User: A bulky tryptophan on a loop stands out at this site on the target, a bacterial clan AA aspartic protease. The binder is an 89-residue minibinder.

Target sequence: MISGFVSSHDEAIIELNVRGPGSRSLSVEAVIDTGFNRSLTLPHDQIEILGLEWRSRGQALLADGTVSVFDVYDATVDWNGEQRSLEIHEADSTPLVGMELIKGYELRIQVTEGGAVTLERLS

Starting binder: NAIENIFEFFKRSSQESFFKLYDFVMDEFDEINPDKNLEEWIKLLRELFKDDEAMFLFFKDILARRYERRKAREEAAKNYDYYEYFRFV

The two are predicted to dock like this:
Amino acid sequence: MISGFVSSHDEAIIELNVRGPGSRSLSVEAVIDTGFNRSLTLPHDQIEILGLEWRSRGQALLADGTVSVFDVYDATVDWNGEQRSLEIHEADSTPLVGMELIKGYELRIQVTEGGAVTLERLS
Amino acid sequence: NAIENIFEFFKRSSQESFFKLYDFVMDEFDEINPDKNLEEWIKLLRELFKDDEAMFLFFKDILARRYERRKAREEAAKNYDYYEYFRFV
Repeated sequence: MISGFVSSHDEAIIELNVRGPGSRSLSVEAVIDTGFNRSLTLPHDQIEILGLEWRSRGQALLADGTVSVFDVYDATVDWNGEQRSLEIHEADSTPLVGMELIKGYELRIQVTEGGAVTLERLS
Repeated sequence: NAIENIFEFFKRSSQESFFKLYDFVMDEFDEINPDKNLEEWIKLLRELFKDDEAMFLFFKDILARRYERRKAREEAAKNYDYYEYFRFV
């Protein structure tokens, strides 16, 4: 089970460790975003500090209907007691956790300041 | 490994202080084009961290990877990359 909380800005927050090459790692606070259908975004500085390997460029359809280009990197995260390889999309904002990463989990959010956020594995 | 030791030290102290150091150093290098003068910036970095080999190696690695990422993106742009679409709201 993964646990988090609802912030004073009404965002569902979880914390996870992101790992790069050479035993590099950072503790990252991320917002769960069900409108993001990949795994995790990180800002430029965290990607550089972790030394993440560039993989490709992706295109995203934004909420306003425009298309933007995002750089994609490889990383490993600590996820529910296991290490999980995933793709990182670079975005200069608060880190976002997307539907791809939480696939196979039930998400519960008590939407009030300080409310519980839980991710429980399905079956 | 000196870089591994830096990460272990900052995990115990404060990630915020580490990000402030990163910002300070990289602001010094933003006025100079890193792609044109990598060797010159490594010399400047050596002076900045002349007494701290681990920090020198850490930031040298950041600059080197920044250079390699730019080269990789330039090469990819020449060969028609297929971009995967995703949703981001």

How do they fit together?

Reply: The structures and binding changes here all come from computation, with nothing measured in a lab. The binder's fourth helix lies against that tryptophan, Trp54. Its first, second and fourth helices surround the target's Ile49, near the acidic Asp45 and Glu48. Its tail forms a strand alongside the target's Gln59 to Leu61, placing binder Phe86 and Phe88 against largely hydrophobic surface.

User: What does E84G+F86S do to the binder?

Reply: It scores below the starting design, and the model cannot place it reliably. Binder Glu84 forms a salt bridge with the target's Arg38, while Phe86 nestles among the target's Phe36, Phe70 and His89. Glycine drops the charge and serine drops the ring, so either could be responsible.

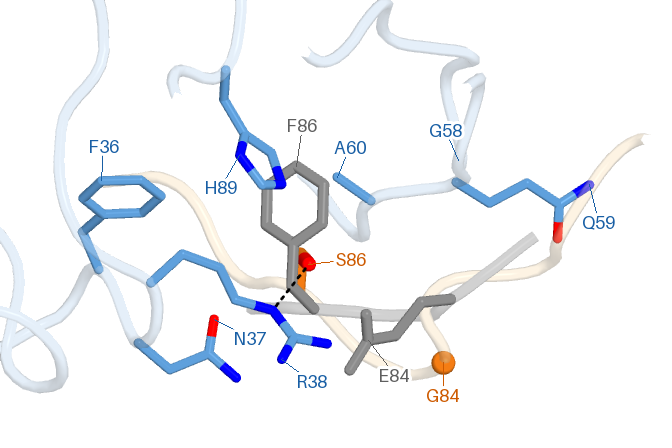
E84G+F86S near the target's Phe36, Arg38 and His89, with old side chains gray, new ones orange and target residues blue. Dashes in these pictures mark polar contacts in a single prediction; the text counts only contacts that most of the models share.

User: What about R69Y, in the fourth helix?

Reply: That is a predicted gain, and it becomes the best design so far. Like the arginine, binder Tyr69 rests on the target's Trp54 and Tyr73, but it also reaches Glu53 and hydrogen-bonds to the Leu52 backbone. A ring tipped with a hydroxyl probably suits this mix of aromatic surface and exposed backbone.

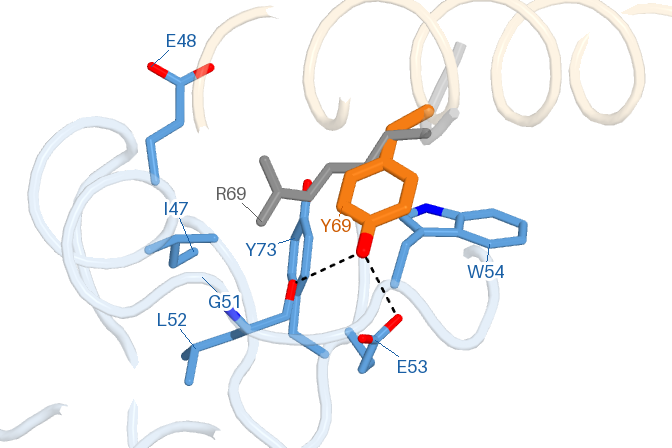
R69Y beside the target's Leu52, Glu53, Trp54 and Tyr73.

User: With Tyr69 in place, how does F7M+R87K fare?

Reply: It falls below the best design so far. In the first helix, Met7 stays near the target's Arg24 and Ser25 but loses the phenylalanine's contact with Ile49. Binder Lys87 keeps the backbone hydrogen bonds to the target's Asn37, making position 7 the likelier cause.

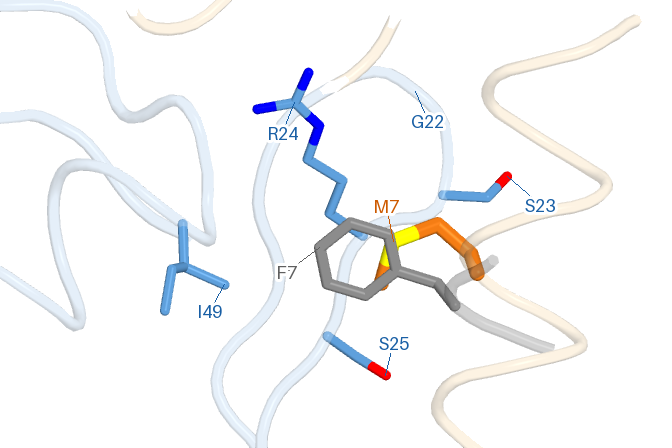
F7M with the target's Ser23, Arg24, Ser25 and Ile49.

User: And I3K+E84K?

Reply: A large predicted loss, with no dependable binding pose. Binder Ile3 touches the target's Arg24, which a lysine might repel. Binder Glu84 now lacks its salt bridge and sits near the target's Glu87, so lysine looks reasonable there, but the pair hides its individual effect.

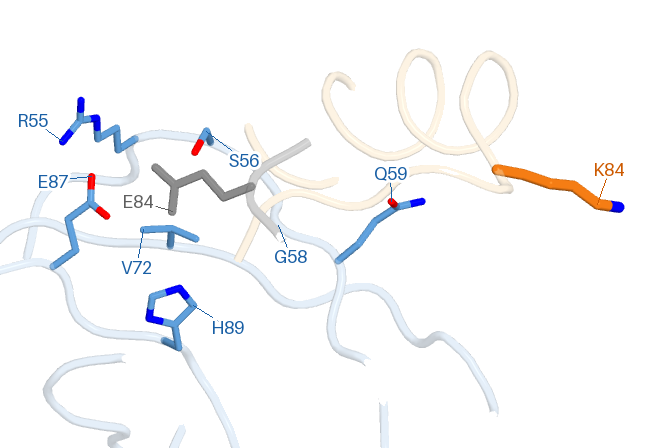
E84K overlaid on the earlier pose, near the target's Gln59 and Glu87.

User: What happens with Y22E+R73A?

Reply: The variant scores far below the best design so far, and its placement is uncertain. Binder Tyr22, in the second helix, covers the target's Asp45 and Ile49 and hydrogen-bonds to Glu48, so glutamate would bring acid against acid. Alanine also removes binder Arg73's salt bridge to the target's Asp71 and its contact with Trp54. Both swaps could hurt.

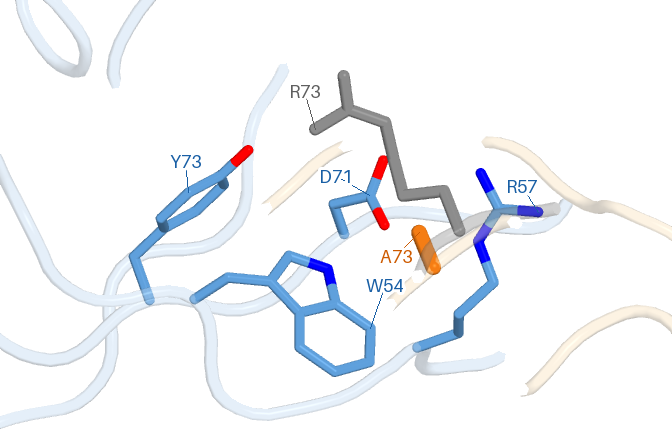
R73A overlaid on the earlier pose, with the target's Trp54, Arg57 and Asp71.

User: How about E84S+F88N, both in the tail?

Reply: The predicted loss is large, and no trustworthy pose emerges. Binder Phe88 lies among the target's Phe36, Leu62, Phe70 and Leu96, which a small, polar asparagine would cover poorly. Yet serine also replaces Glu84, where the binder's backbone pairs with the target's Gln59, so the blame is unassigned.

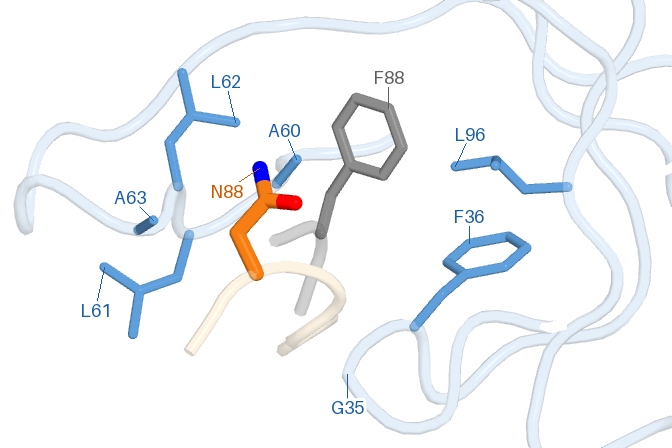
F88N overlaid on the earlier pose, among the target's Phe36, Leu62 and Leu96.

User: What does F86L do alone?

Reply: It scores below the best design so far. Binder Leu86 only grazes the target's Leu61 and Leu62, giving up the ring's contacts around Phe36 and Phe70 and the backbone pairing with Gln59 and Leu61. In this design, the ring seems to help seat the strand.

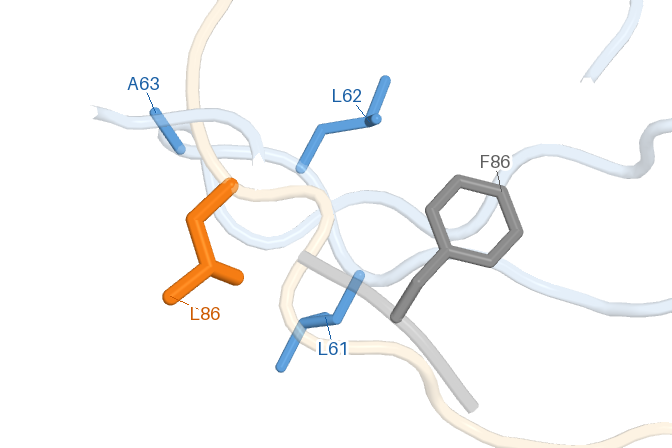
F86L near the target's Leu61, Leu62 and Ala63, with the old binder overlaid on the new pose.

User: And Y22F+A76I?

Reply: This pair brings a large predicted loss and leaves the pose unresolved. Phenylalanine lacks the hydroxyl that binder Tyr22 offers the target's Glu48. Binder Ala76, in the fourth helix, has no consistent target contact, though a bulkier isoleucine could still interfere. The missing hydrogen bond is a plausible but unproven cause.

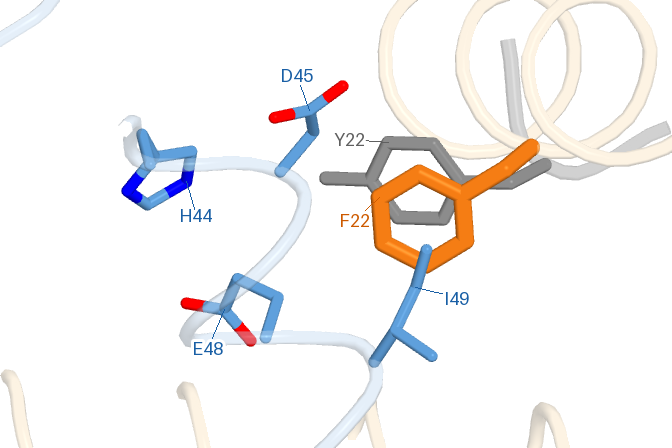
Y22F beside the target's Asp45, Glu48 and Ile49.

User: Where does Q15F+Y85M land?

Reply: Below the best design so far. In the second helix, Phe15 loses the glutamine's hydrogen bond to the target's Ser27 backbone and only brushes Leu26. In the strand, Met85 keeps its backbone bond to the target's Arg38 and adds contacts including Leu61 and Val67. The loss at position 15 may outweigh those additions.

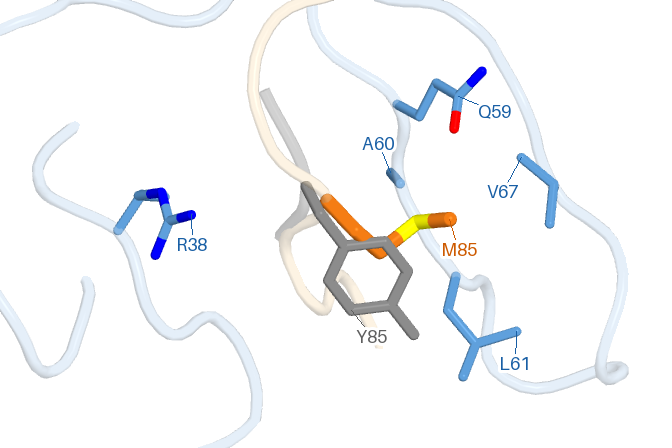
Y85M with the target's Arg38, Gln59, Leu61 and Val67.

User: What about I62W?

Reply: The predicted loss is large, and the model finds no convincing arrangement. Binder Ile62, in the fourth helix, sits against the target's Glu48. Tryptophan is probably too bulky for that space between helices.

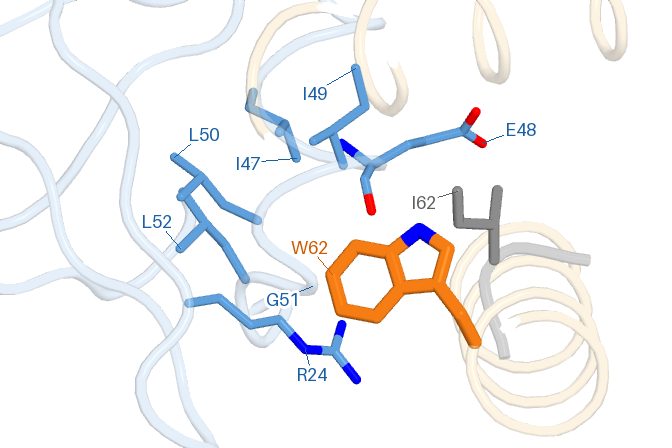
I62W overlaid on the earlier pose, near the target's Glu48 and Ile49.

User: How does E4D+F7R change things?

Reply: It scores far below the best design so far, without a reliable pose. Aspartate shortens binder Glu4, which touches the target's Gly22 and Ser23. Arginine replaces Phe7 with a positive charge beside the target's Arg24 and hydrophobic Ile49. That looks the poorer match, although it is not isolated.

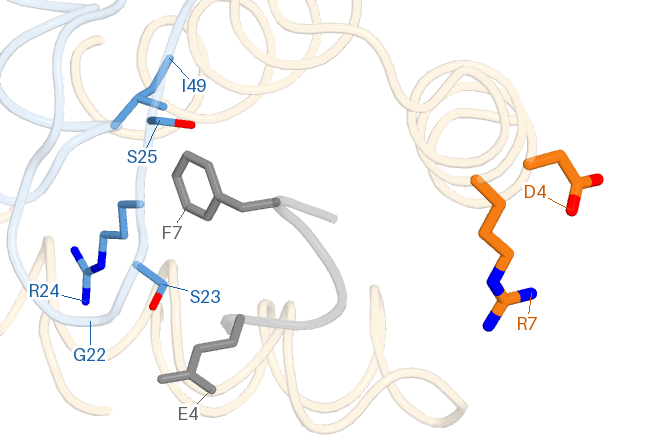
E4D+F7R overlaid on the earlier pose, with the target's Ser23, Arg24 and Ile49.

User: And F19I+A72K?

Reply: A predicted gain makes this the new best design so far. In the second helix, Ile19 keeps the target's Ile49 but gives up the phenylalanine's contacts with Leu26, Asp45 and Gln46. Binder Lys72 touches the target's Trp54, as alanine does, and binder Tyr22 now also leans on Glu48. Lysine's longer chain may cover the tryptophan better, but the contacts do not clearly explain the gain.

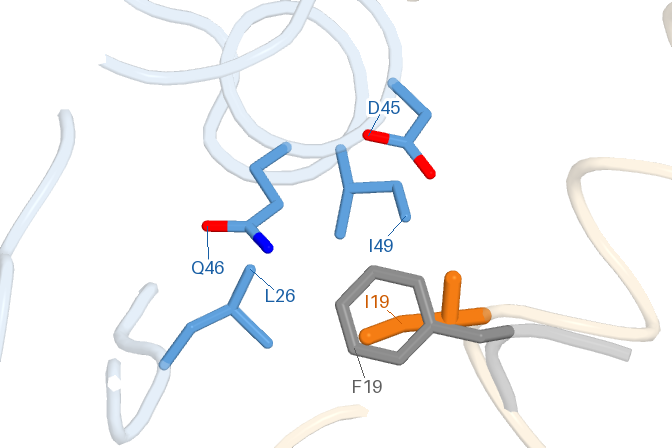
F19I near the target's Leu26, Asp45, Gln46 and Ile49.

User: Keeping those, what does D23H+E84G do?

Reply: It scores above the best design so far and takes its place. Binder Asp23 faces a like charge in the target's Asp45, whereas His23 hydrogen-bonds to it. Binder Gly84 retains the backbone bond to the target's Gln59 while shedding a negative charge near Glu87. Both swaps plausibly ease repulsion, and neither can take sole credit.

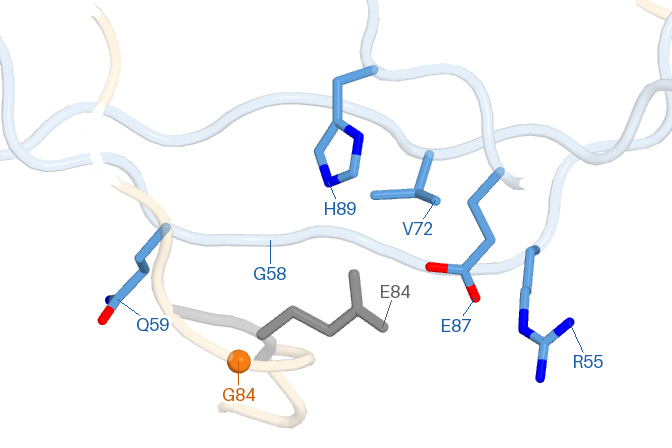
E84G near the target's Gly58, Gln59 and Glu87.

User: On that background, what about E4D+F88N?

Reply: The prediction is essentially unchanged, so the swaps are not kept. Binder Asp4 adds a hydrogen bond to the target's Ser23 backbone, while Asn88 loses all of the phenylalanine's steady contacts. The effects may offset each other, or this design may depend little on Phe88. Either way, asparagine here does not always bring a loss.

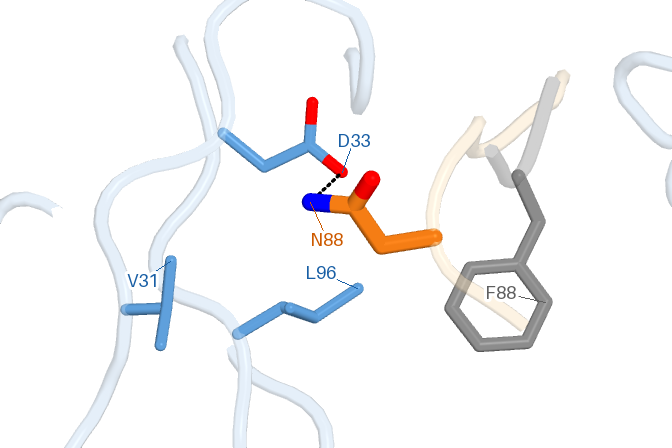
F88N with the target's Val31, Asp33 and Leu96, the old binder overlaid on the new pose.

User: And F86L+F88Y?

Reply: It scores about level, and the best design so far stays. This time binder Leu86 remains against the target's Phe36 and Phe70 and keeps the Leu61 backbone bond. Binder Tyr88 still meets the target's Phe36, Leu62 and Leu96, though it loses Phe70. Leucine's cost at 86 apparently depends on the rest of the binder.

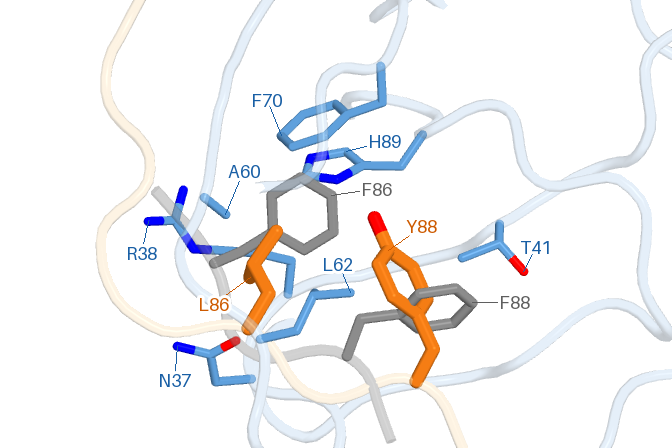
F86L+F88Y among the target's Arg38, Ala60, Leu62 and Phe70.

User: How does Q15F+Y82E fare?

Reply: The result is a predicted loss. Binder Phe15 touches the target's Leu26 and Gln46 but again forfeits the Ser27 backbone bond. In the tail loop, Glu82 loses the tyrosine's hold on the target's Arg57, Gln59 and Val69. Either change could account for it.

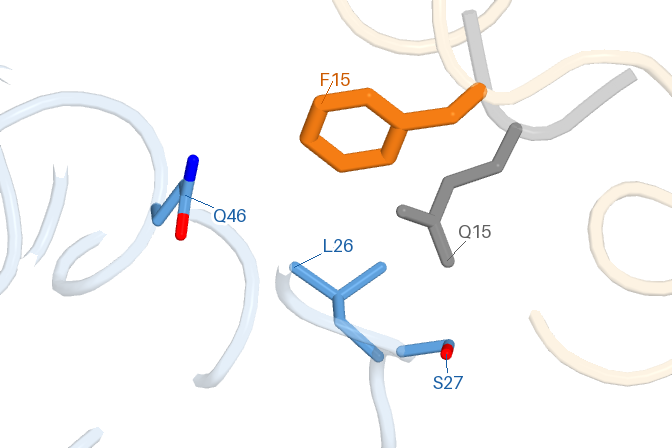
Q15F beside the target's Leu26, Ser27 and Gln46.

User: What about I19L+Y69I?

Reply: That variant scores below the best design so far. Binder Leu19 keeps the target's Ile49 and adds Asp45. Binder Ile69 touches only the target's Trp54, losing the tyrosine's contacts with Glu53 and Tyr73 and its hydrogen bonds to the Leu52 and Trp54 backbone. Given the gain from R69Y alone, position 69 is the likelier cause.

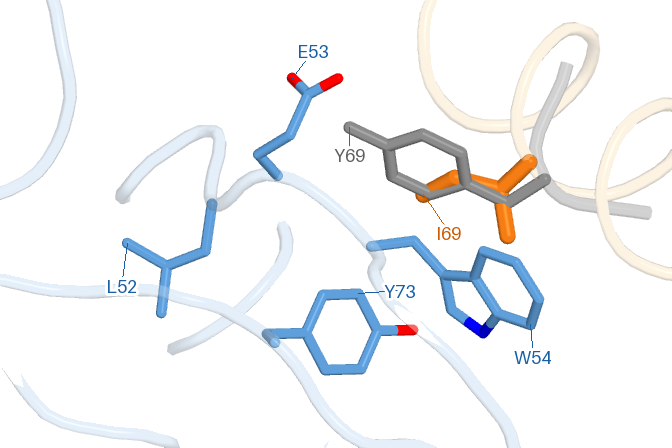
Y69I with the target's Leu52, Glu53, Trp54 and Tyr73.

User: And Y22L?

Reply: A large predicted loss follows, and the binder's position becomes uncertain. Leucine can neither hydrogen-bond to the target's Glu48 nor spread a flat ring over Asp45 and Ile49. This single swap shows that binder Tyr22 matters in the model, and the earlier phenylalanine variant hints that its hydroxyl is part of the reason.

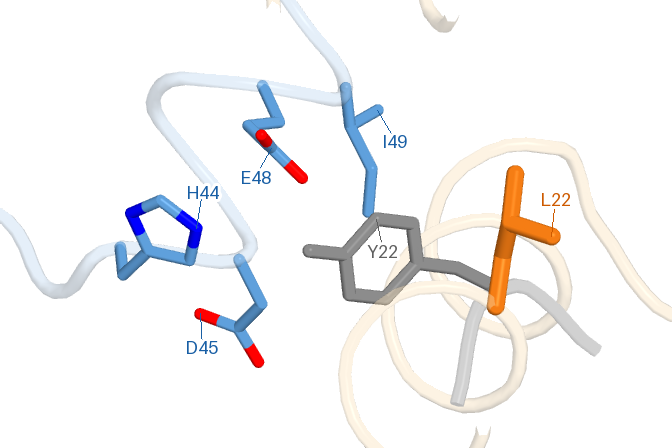
Y22L overlaid on the earlier pose, by the target's Asp45, Glu48 and Ile49.

User: What does F7L+G84S do?

Reply: It comes in below the best design so far. Binder Leu7 reaches only the target's Ser23, leaving Arg24, Ser25 and Ile49. Binder Ser84 loses the backbone bond to the target's Gln59 and hardly meets that residue. Both ends of the interface seem to loosen.

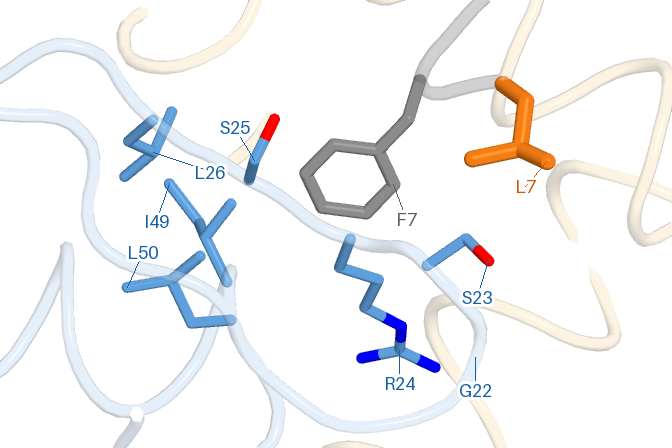
F7L near the target's Ser23, Arg24, Ser25 and Ile49.

User: Which design is best overall?

Reply: The one carrying F19I+D23H+R69Y+A72K+E84G. It scores far above the starting design, and its interface is predicted with confidence.

Final binder: NAIENIFEFFKRSSQESFIKLYHFVMDEFDEINPDKNLEEWIKLLRELFKDDEAMFLFFKDILARRYEYRKKREEAAKNYDYYGYFRFV

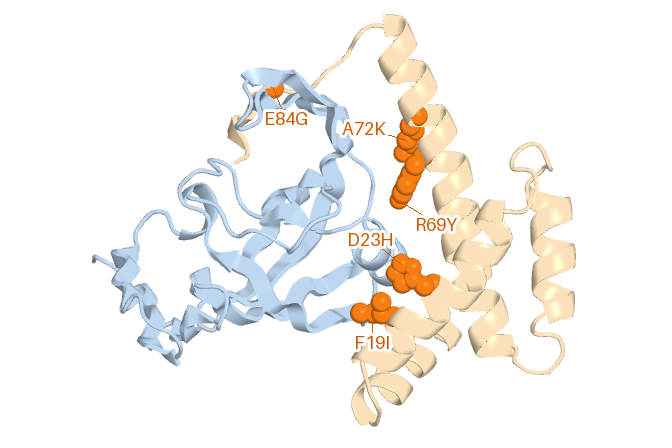
The final complex, with the target pale blue, the binder pale orange and side chains that differ from the start as orange spheres.

User: What does this target want from a binder?

Reply: The predictions favor aromatic side chains that also hydrogen-bond: binder Tyr22 at the target's Glu48 and Ile49, and binder Tyr69 at the Trp54 loop. Both are supported by single swaps, as is keeping binder Ile62 over a bulky tryptophan.

Evidence from paired swaps is less direct. It favors Phe7 reaching the target's Ile49, Gln15 bonding to the target's Ser27 backbone, and Arg73 pairing with the target's Asp71. Binder Ile19 with Lys72 does well, as does His23 with Gly84, which removes acids from beside the target's Asp45 and Glu87.

In the tail, the predictions favor a strand paired with the target's Gln59 to Leu61, with a hydrophobic residue at binder position 86, most dependably phenylalanine. Phe88 fits well but proves replaceable in the improved design. The changes to avoid are replacing the two key tyrosines, crowding position 62, losing the ring at position 7, and facing the target's acidic helix with more negative charge.